The target is a probable oxidoreductase from Nonlabens ulvanivorans, or possibly one domain of it: MKKIIYILAAIAVLSCKESENKALEKEVVQVVAQDATIEITPILTDSISVRALDYGNGNYWYAGSKGSYGSIDVTTGSPTRGLIKLNEDEDVEFRSIATTSNYTYILTAGNPALIYKIAHKDGAVEHVYTEVEERVFYDSMKFWNDDEGIAMGDPMGGCFSIIKTYDGGKTWGETSMYRITRFCSR

The starting design is a 93-residue minibinder: SKYRLLVAFDYEKGDEPMTDYFLIKVSPKLLEIVLKALQELSKNETAEEQDKFIEFMDEVAKKYNGSLDKLVKLFKKHKGVKKIIIEVEEIPD

The two are predicted to dock like this:
């Protein structure tokens, strides 16, 4: 299966909407309605701000504000909710999610950068990475197989944050192959 | 084959953040149209701008493709969306 992740933000950078509407209308005209179907099924409403979605192991996975994460069974629509808190007064905000055959990984946005590894079998949560840096920021994470993955973030002050795993998220570290992180004077 | 989209609409109810989740199953012929419509909706900063786009989509659905009526109905229920997140999966036959 191919997974394509789109994150669409309402922050407007462009205001040229009429030409895009016209292009969309032209595409619609080309579609024969008899062979074209849309089904929409509501699943869940949650009192969080969602930051990341993924699919794996028969579930949709989500993570967002207030330390909230969860899964939605794609067949039944049944949700399972989880919550991770550092302490009573400190909320984490998840920004990135990635899924492998047996695990889902969630990563916080900024300081501290925390990765949690969630077992698909029983939902067990393991804390597998901590980075405490004032400017640390990760906003994406991806695995291309069950063992190898990367997490990356926008530079805050001209430095990229990059870490990799080669062992299924058991350990994460910087690599010399990403010279951008070496040029940052932090 | 068909496509299954998990779509999350991020909005506010009063001062509280809220997210609604939907599964959209769509024919391959409509996939790009649905993705572009979701993208165009999210580009509008204000509810008024979103209303204008929804009215445009409503006219297009009525004139050319009634399959889009369900998508338009979804948009009408979610005015003032701040962010839309989409995960797409191809479902084999």
């Amino acid at each position: 299966m191919k997974k394509i992740i789109y994150i669409l933000a309402a922050i407007a950078v462009l205001s040229c909407k009429e030409s895009e509407n016209k292009a969309l209308e032209k595409e619609v005209v080309q579609v024969v309605a008899q062979d074209a179907t849309i089904e929409i099924t509501p699943i869940l409403t949650d009192s969080i701000s969602v930051r990341a979605l993924d699919y794996g192991n028969g579930n949709y996975w989500y993570a967002g504000s207030k330390g909230s994460y969860g899964s939605i069974d794609v067949t039944t629509g049944s949700p399972t909710r989880g919550l991770i808190k550092l302490n009573e007064d400190e909320d984490v905000e998840f920004r990135s999610i990635a899924t492998t055959s047996n695990y889902t990984y969630i990563l916080t946005a900024g300081n501290p950068a925390l990765i949690y590894k969630i077992a698909h079998k029983d939902g067990a949560v393991e804390h597998v990475y901590t980075e405490v840096e004032e400017r640390v920021f990760y906003d994406s994470m991806k695995f291309w197989n069950d063992d190898e993955g990367i997490a990356m973030g926008d530079p805050m002050g001209g430095c990229f944050s990059i870490i990799k795993t080669y062992d299924g998220g058991k350990t994460w570290g910087e690599t010399s192959m990403y010279r951008i992180t070496r040029f940052c004077s932090r | 084959s068909k496509y299954r989209l998990l779509v999350a609409f991020d909005y506010e109810k009063g001062d509280e953040p809220m997210t609604d989740y939907f599964l959209i199953k769509v024919s391959p012929k409509l996939l790009e149209i649905v993705l572009k419509a979701l993208q165009e909706l999210s580009k509008n900063e204000t509810a008024e701008e979103q209303d204008k786009f929804i009215e445009f989509m409503d006219e297009v659905a009525k004139k050319y493709n009634g399959s889009l009526d369900k998508l338009v109905k979804l948009f009408k229920k979610h005015k003032g969306v701040k962010k839309i997140i989409i995960e797409v999966e191809e479902i084999p036959d």

Strand 2 of the binder pairs with the target backbone between Glu39 and Asp46, while side chains from all three binder strands cover a hydrophobic patch that includes target Val50, Leu53, Tyr60 and Ile72. Binder helices 1 and 2 lie against a target helix bearing Leu24 and Val28. All structures and effects on binding come from computational prediction, not measurement. Each mutant is made from and compared with the baseline, the best design up to that point.

In K25R+Y64M, the binder gives up Lys25, whose backbone pairs with target Glu39, and Tyr64, which hydrogen-bonds to target Glu25 and rests against Val29. Predicted binding is diminished, and the starting design remains the baseline. Arg25 keeps the pairing and adds a hydrogen bond to the backbone of target Thr75, while Met64 shifts onto target Val28 and Val32. Losing the tyrosine's contacts may be the cost, although the two mutations cannot be separated.

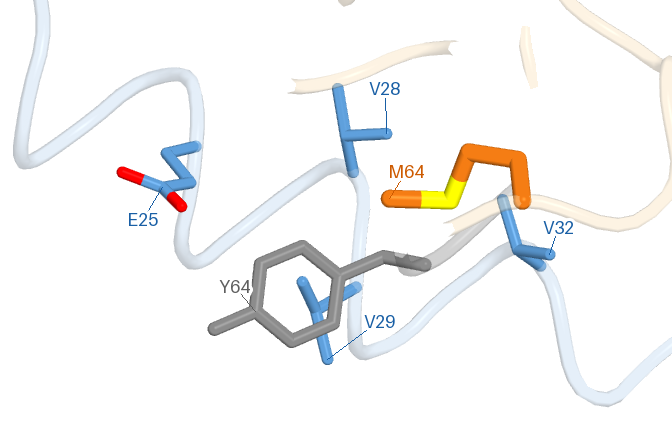
Y64M near target Glu25, Val28, Val29 and Val32, with the old side chain in gray, the new one in orange and target residues in blue. Each close-up shows one of several predicted models, with close polar atoms joined by dashes; the discussion ignores those that don't recur across predictions.

I33V+E87I alters binder Ile33, which touches target Glu27, Val28 and Val31, and binder Glu87, which lies against target Leu53, Asp54 and Tyr55. Under these mutations, the modelled interface becomes stronger, and both enter the baseline. Val33 loses the Val31 contact, and Ile87 packs against target Leu53, Asp54 and Tyr60. A plausible contribution is that isoleucine removes repulsion with Asp54 and suits the hydrophobic neighbors, though neither mutation is tested alone.

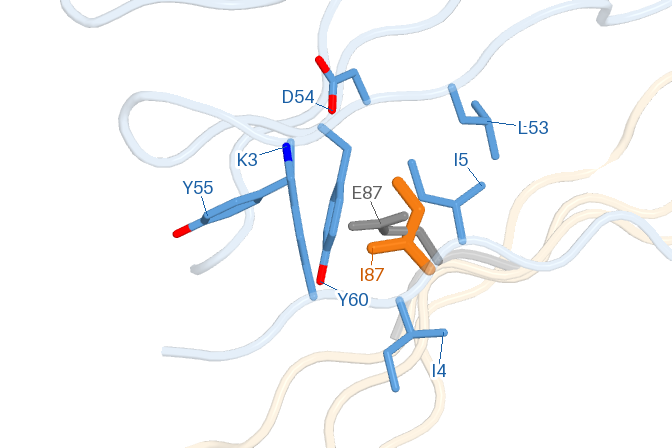
E87I among target Ile5, Leu53, Asp54, Tyr55 and Tyr60.

T19V+K29E+K83I replaces binder Thr19, which hydrogen-bonds to the backbone of target Ile48 and Val50. Binder Lys29 only grazes target Val31, and binder Lys83 bonds to the Val50 backbone near the positive target Arg51. The mutant is predicted to grip about as firmly as the baseline and is not kept. Val19 packs against target Asp46, Ile48 and Val50, Glu29 against Val31 and Gln34, and Ile83 against Arg51. The added packing and relieved repulsion may simply offset the lost hydrogen bonds.

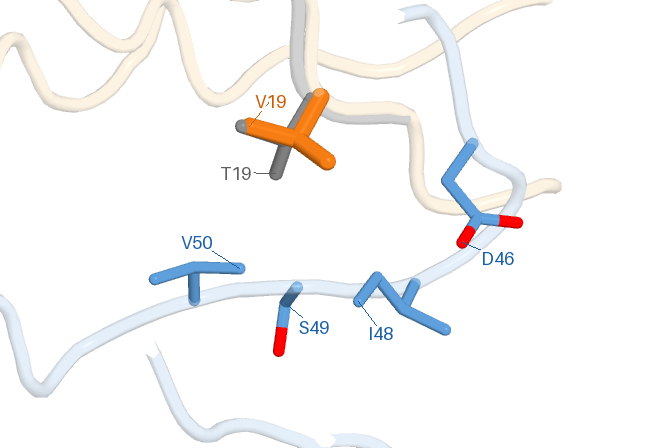
T19V beside target Asp46, Ile48, Ser49 and Val50.

Y21D+N44S removes the ring of binder Tyr21 from among target Leu44, Tyr62 and Ile72, and shortens binder Asn44, a hydrogen-bond partner of target Lys17. Computed binding is greatly diminished, so the baseline stands. Asp21 contacts target Ile43 and Val50 but loses its backbone pairing with Leu44, and Ser44 hardly reaches Lys17. A small, charged side chain probably fills this hydrophobic site poorly and is costly to strip of water.

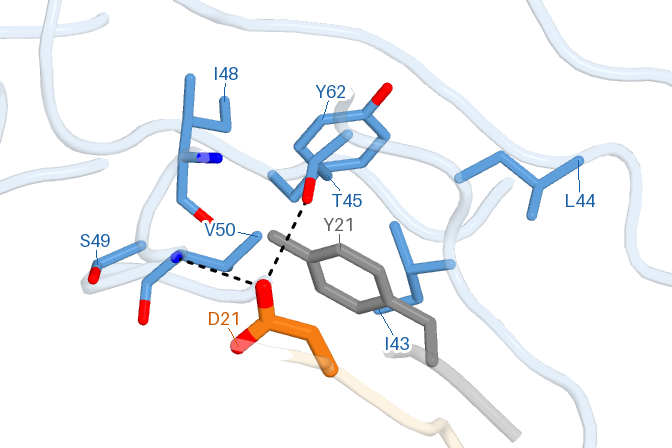
Y21D among target Ile43, Leu44, Val50 and Tyr62.

Y64F+I84V changes binder Tyr64, now resting on target Val29 and Val32, and binder Ile84, which has no stable target contact. The predicted interface becomes much weaker, and the mutant is dropped. Phe64 lies against target Val28 and Val29, Val84 brushes target Ala9, and binder Arg4 and Lys83 lose hydrogen bonds to the target. The contacts do not readily explain so large a loss from such conservative mutations.

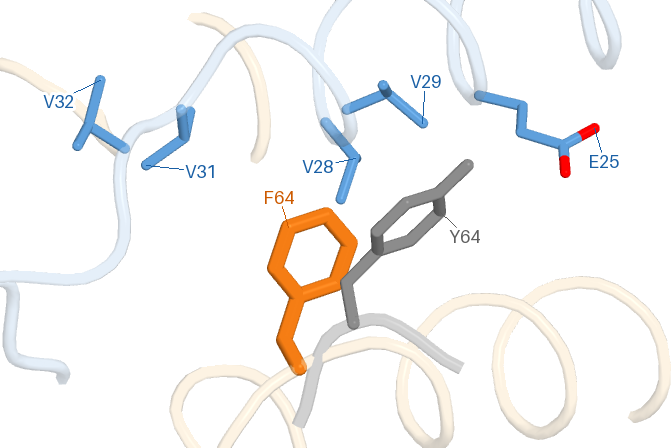
Y64F beside target Glu25, Val28, Val29 and Val32.

R4I+P17H replaces binder Arg4, which hydrogen-bonds to target Tyr60 and touches Val74, and binder Pro17, which pairs with and leans on target Ile48. The resulting binder is expected to hold the target less firmly and is set aside. Ile4 still contacts both partners, while His17 keeps the backbone pairing but moves its packing to target Ser49. Hydrogen bonds lost elsewhere, including those from binder Glu89 to target Tyr55 and Tyr60, may contribute.

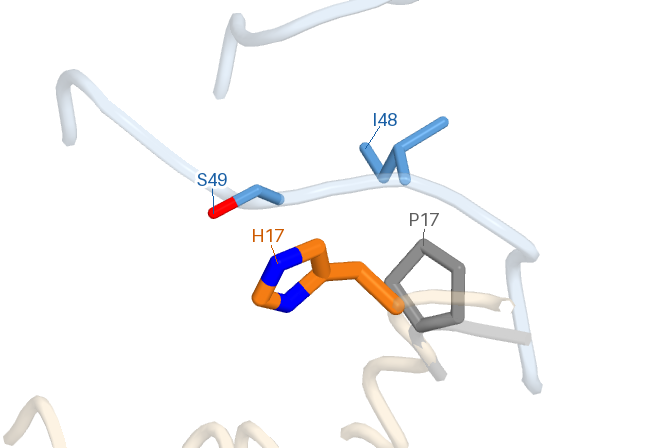
P17H next to target Ile48 and Ser49.

In F22I+E45I+F56Y, the binder residues replaced are Phe22, which covers target Ile40 and Pro42, Glu45, which makes no lasting contact, and Phe56, which touches target Asn21. Predicted binding falls sharply, and the baseline is unchanged. Ile22 only skims the target strand, and neither Ile45 nor Tyr56 holds a contact. Isoleucine may be too short to span the surface that the Phe22 ring covers, although the other mutations could share in the loss.

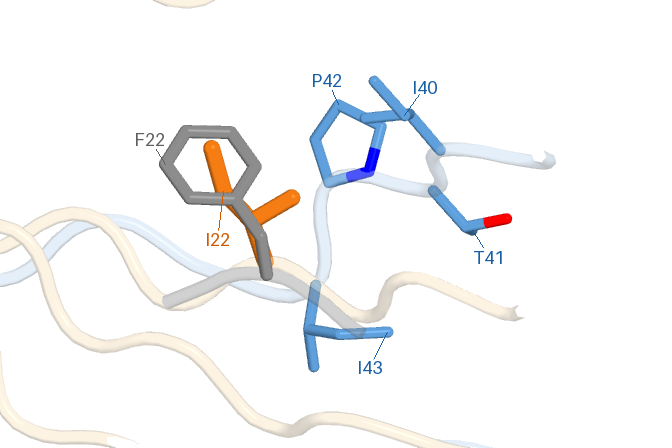
F22I over target Ile40, Thr41, Pro42 and Ile43.

S67A+K83I removes the side chains through which binder Ser67 and Lys83 hydrogen-bond to the target backbone at Ala36 and Val50, respectively. The modelled interface becomes neither appreciably stronger nor weaker, and the mutations are not retained. Both new side chains make only marginal contact, while binder Asp10 gains a salt bridge with target Arg51. Either those hydrogen bonds matter little or the salt bridge compensates for them.

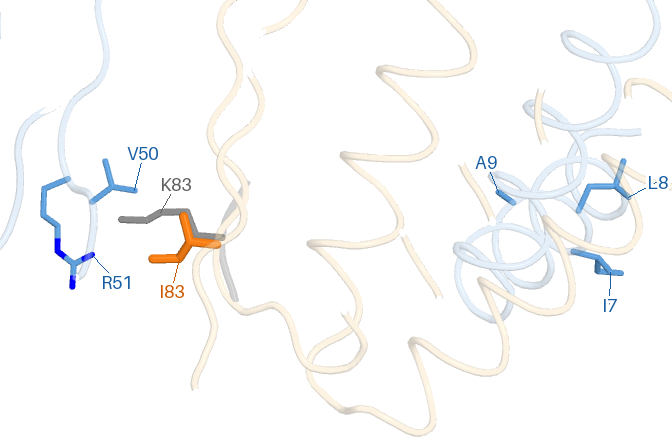
K83I near target Ile7, Ala9, Val50 and Arg51.

T19Y+F22T+L23F alters binder strand 2, where Thr19 sits against target Val50, Phe22 against Ile40 and Pro42, and Leu23 against Ile43 and Tyr60. This yields a binder predicted to grip far less firmly, and it is discarded. It cannot be placed reliably on the target, so its contacts are unknown. Crowding at positions 19 and 23, together with loss of the ring at 22, could disrupt the strand pairing.

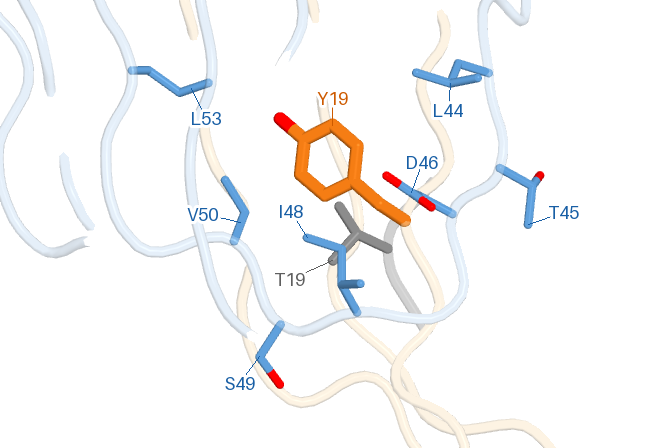
T19Y, laid onto the baseline's pose, with target Leu44, Asp46, Ile48, Val50 and Leu53.

R4Y+F56Y puts tyrosines in place of binder Arg4, which contacts target Tyr60 and Val74, and binder Phe56, which contacts target Asn21. Computed binding is reduced, and neither mutation is kept. Tyr4 retains both partners, Tyr56 moves onto target Glu25, and binder Val33 and Lys36 lose their hold on target Glu27, including a salt bridge. This suggests a poorer fit between the helices, but not which mutation causes it.

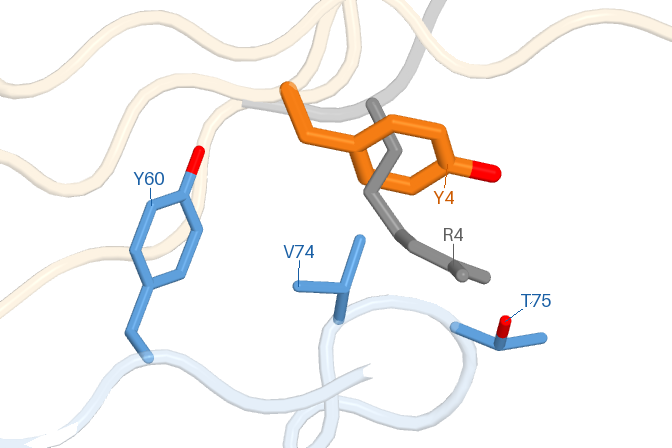
R4Y beside target Tyr60, Val74 and Thr75.

Y21F+V26T+V88D takes the hydroxyl off binder Tyr21, amid target Leu44, Tyr62 and Ile72. It also replaces two loosely engaged binder valines, Val26 near target Thr37 and Ile38, and Val88 near target Tyr6. The predicted interface becomes much stronger, and this mutant becomes the baseline. Phe21 adds packing against target Ile43 and Val50, while Thr26 remains peripheral. Asp88 pairs with the backbone of target Ile4 and hydrogen-bonds to Tyr6. A fully nonpolar ring may seat better, and strand 3 may benefit from engaging the target's N-terminal strand, but their shares are unresolved.

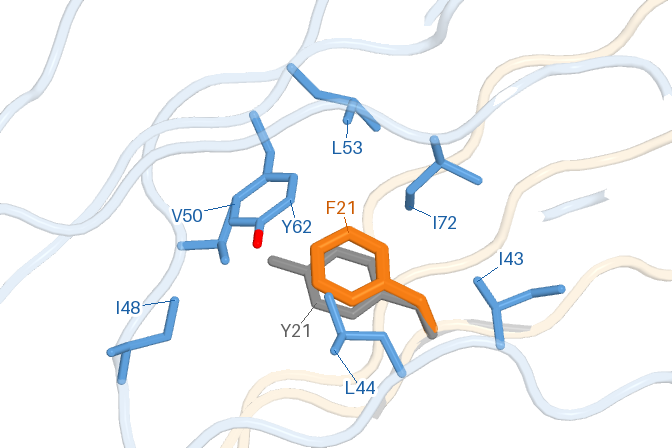
Y21F among target Ile43, Leu44, Val50, Tyr62 and Ile72.

F21Y+A37M returns the hydroxyl to binder Phe21 in that hydrophobic site and enlarges binder Ala37, which just reaches target Leu24. Predicted binding is greatly diminished, so the baseline keeps Phe21 and Ala37. Met37 packs against Leu24, but Tyr21 gives up the packing against target Ile43 and Val50. This reversal supports a preference for phenylalanine, although an effect of Met37 cannot be excluded.

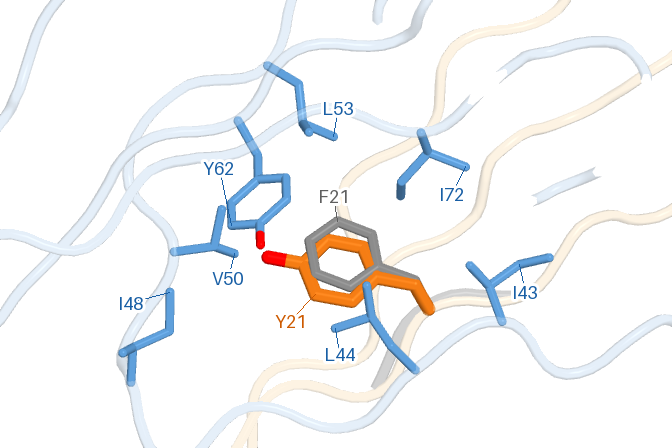
F21Y among target Ile43, Leu44, Val50, Tyr62 and Ile72.

K29V+L71D changes binder Lys29, which now rests on target Gln34, and binder Leu71, which lightly contacts target Ile40. The computed interface becomes much weaker, and the mutant is rejected. Val29 grazes target Ala36, Asp71 has no stable partner, and the binder shifts, with helix 1 losing contacts to target Glu27, Val28 and Val31. A charge in place of leucine may disturb the binder's own packing and thereby displace its helices.

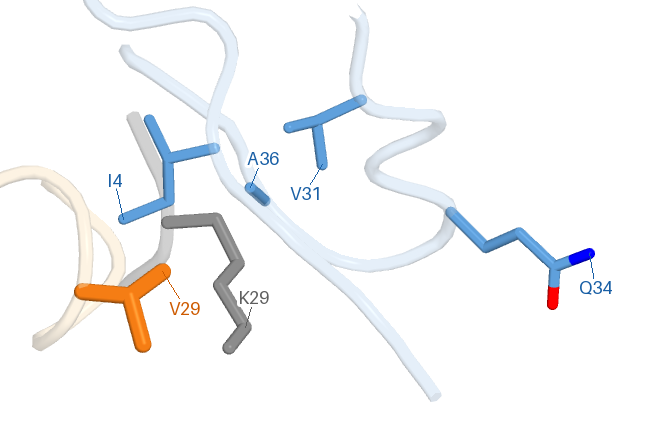
K29V near target Ile4, Val31, Gln34 and Ala36.

L6A+Q39L truncates binder Leu6, which packs against target Leu53, Tyr60 and Ile72, and replaces binder Gln39, which lies on target Leu8. The mutant is expected to grip less firmly and is not carried forward. Ala6 reaches only Tyr60, and Leu39 scarcely meets Leu8. Alanine probably leaves part of the hydrophobic patch uncovered.

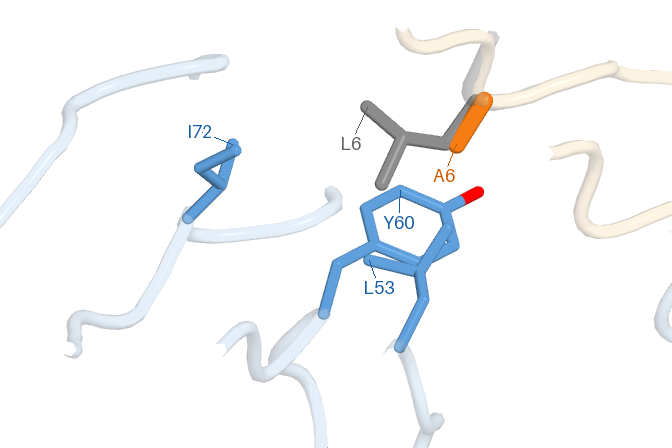
L6A facing target Leu53, Tyr60 and Ile72.

L23P+L38F replaces binder Leu23, which pairs with target Thr41 and packs against Ile43 and Tyr60, and binder Leu38, at the edge of target Leu8. Modelled binding drops steeply, and the baseline stands. Pro23 keeps a backbone hydrogen bond with Thr41 but packs only against that residue, and Phe38 has no steady contact. Proline lacks both leucine's reach and a backbone NH, so it probably suits this paired strand poorly.

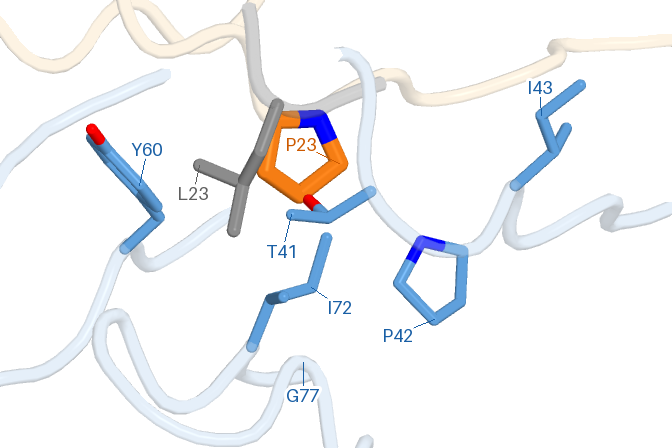
L23P near target Thr41, Pro42, Ile43 and Tyr60.

L6A+E40Q again shortens binder Leu6 over the hydrophobic patch, this time while neutralizing binder Glu40, which lies against the like-charged target Glu20. The predicted interface becomes weaker, and both mutations are dropped. Ala6 again loses target Leu53 and Ile72, and Gln40 makes only faint contact with the target helix. Two losses with different accompanying mutations point to Leu6 as useful, and any relief of repulsion appears too small to compensate.

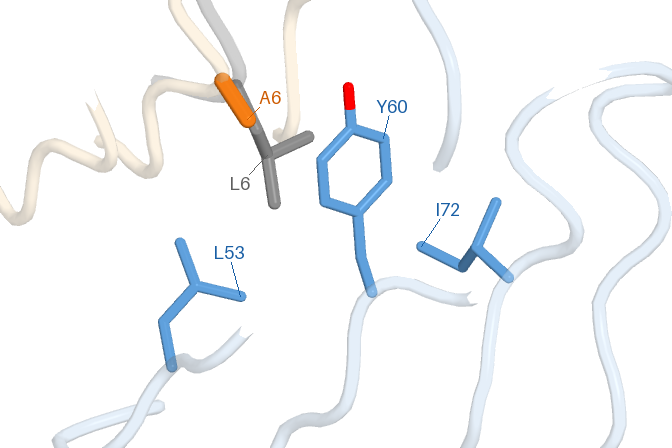
L6A with target Leu53, Tyr60 and Ile72.

D10N+T19V alters binder Asp10, which hydrogen-bonds to target Ser49, and binder Thr19, whose hydroxyl bonds to the backbone of target Ile48 and Val50. The resulting binder is predicted to grip more firmly and becomes the baseline. Asn10 packs against Val50 and hydrogen-bonds to its backbone. Val19 keeps the backbone pairing with target Asp46 and Ile48 and packs against both, as well as Val50. Since the earlier mutant containing T19V shows no gain, the benefit may depend on Asn10 taking over a hydrogen-bonding role from threonine, though the two mutants also differ elsewhere.

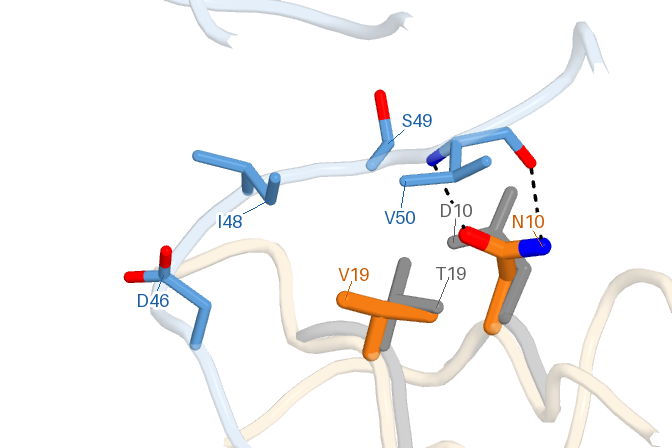
D10N+T19V beside target Asp46, Ile48, Ser49 and Val50.

S27M+L35F enlarges binder Ser27, whose backbone pairs with target Thr37, and binder Leu35, which touches target Tyr6. Predicted binding is roughly preserved, and the baseline is retained. Met27 trades the pairing for packing against target Gln34 and Ala36, Phe35 loses Tyr6, and binder Lys63 gains a salt bridge with target Glu25. The gains and losses appear to cancel.

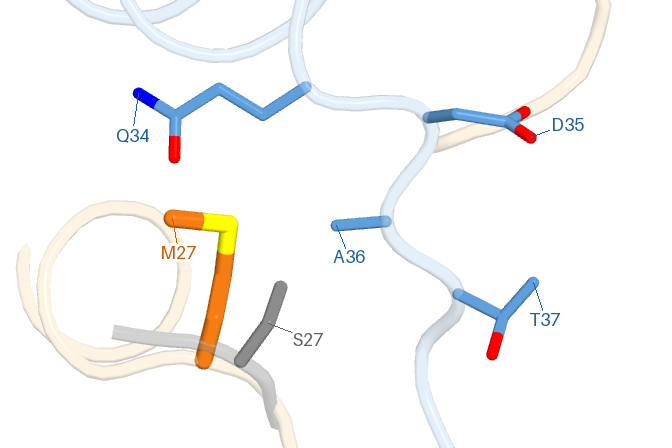
S27M near target Gln34, Asp35, Ala36 and Thr37.

The best design carries D10N+T19V+Y21F+V26T+I33V+E87I+V88D and has a confidently modelled interface, predicted to be far stronger than that of the starting design: SKYRLLVAFNYEKGDEPMVDFFLIKTSPKLLEVVLKALQELSKNETAEEQDKFIEFMDEVAKKYNGSLDKLVKLFKKHKGVKKIIIIDEEIPD

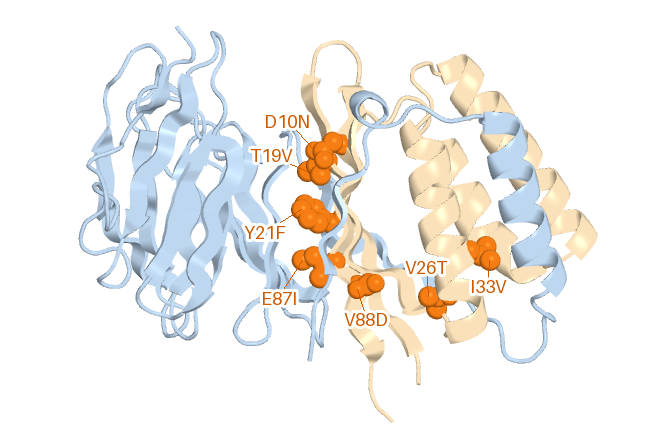
The final complex, with the target in pale blue, the binder in pale orange and side chains that differ from the start as orange spheres.

The predictions favor a binder that pairs its backbone with the target along two edges: strand 2 with target Glu39 to Ile48, and strand 3 with target Ile4 to Leu8. Over the hydrophobic patch, they favor phenylalanine at binder position 21, leucines at 6 and 23, and a nonpolar residue such as isoleucine at 87, beside target Asp54. They also favor keeping binder Phe22 over target Ile40 and Pro42, and binder Phe56 and Tyr64 against the target helix. Polar residues appear useful where they have a specific partner, as binder Asp88 has in target Tyr6, and binder Asn10, alongside a compact Val19, has in the backbone of target Val50.

The predictions disfavor aspartate at binder positions 21 and 71, a ring hydroxyl at 21 or 56, smaller side chains at 6 and 22, and proline or added bulk at 23. Mutants that replace binder Arg4 also fare worse, whereas positions 27, 35, 67 and 83 tolerate the substitutions tried. Because every mutant combines mutations, these preferences are inferences, best supported at positions 21 and 6, where the same contact changes recur in different combinations.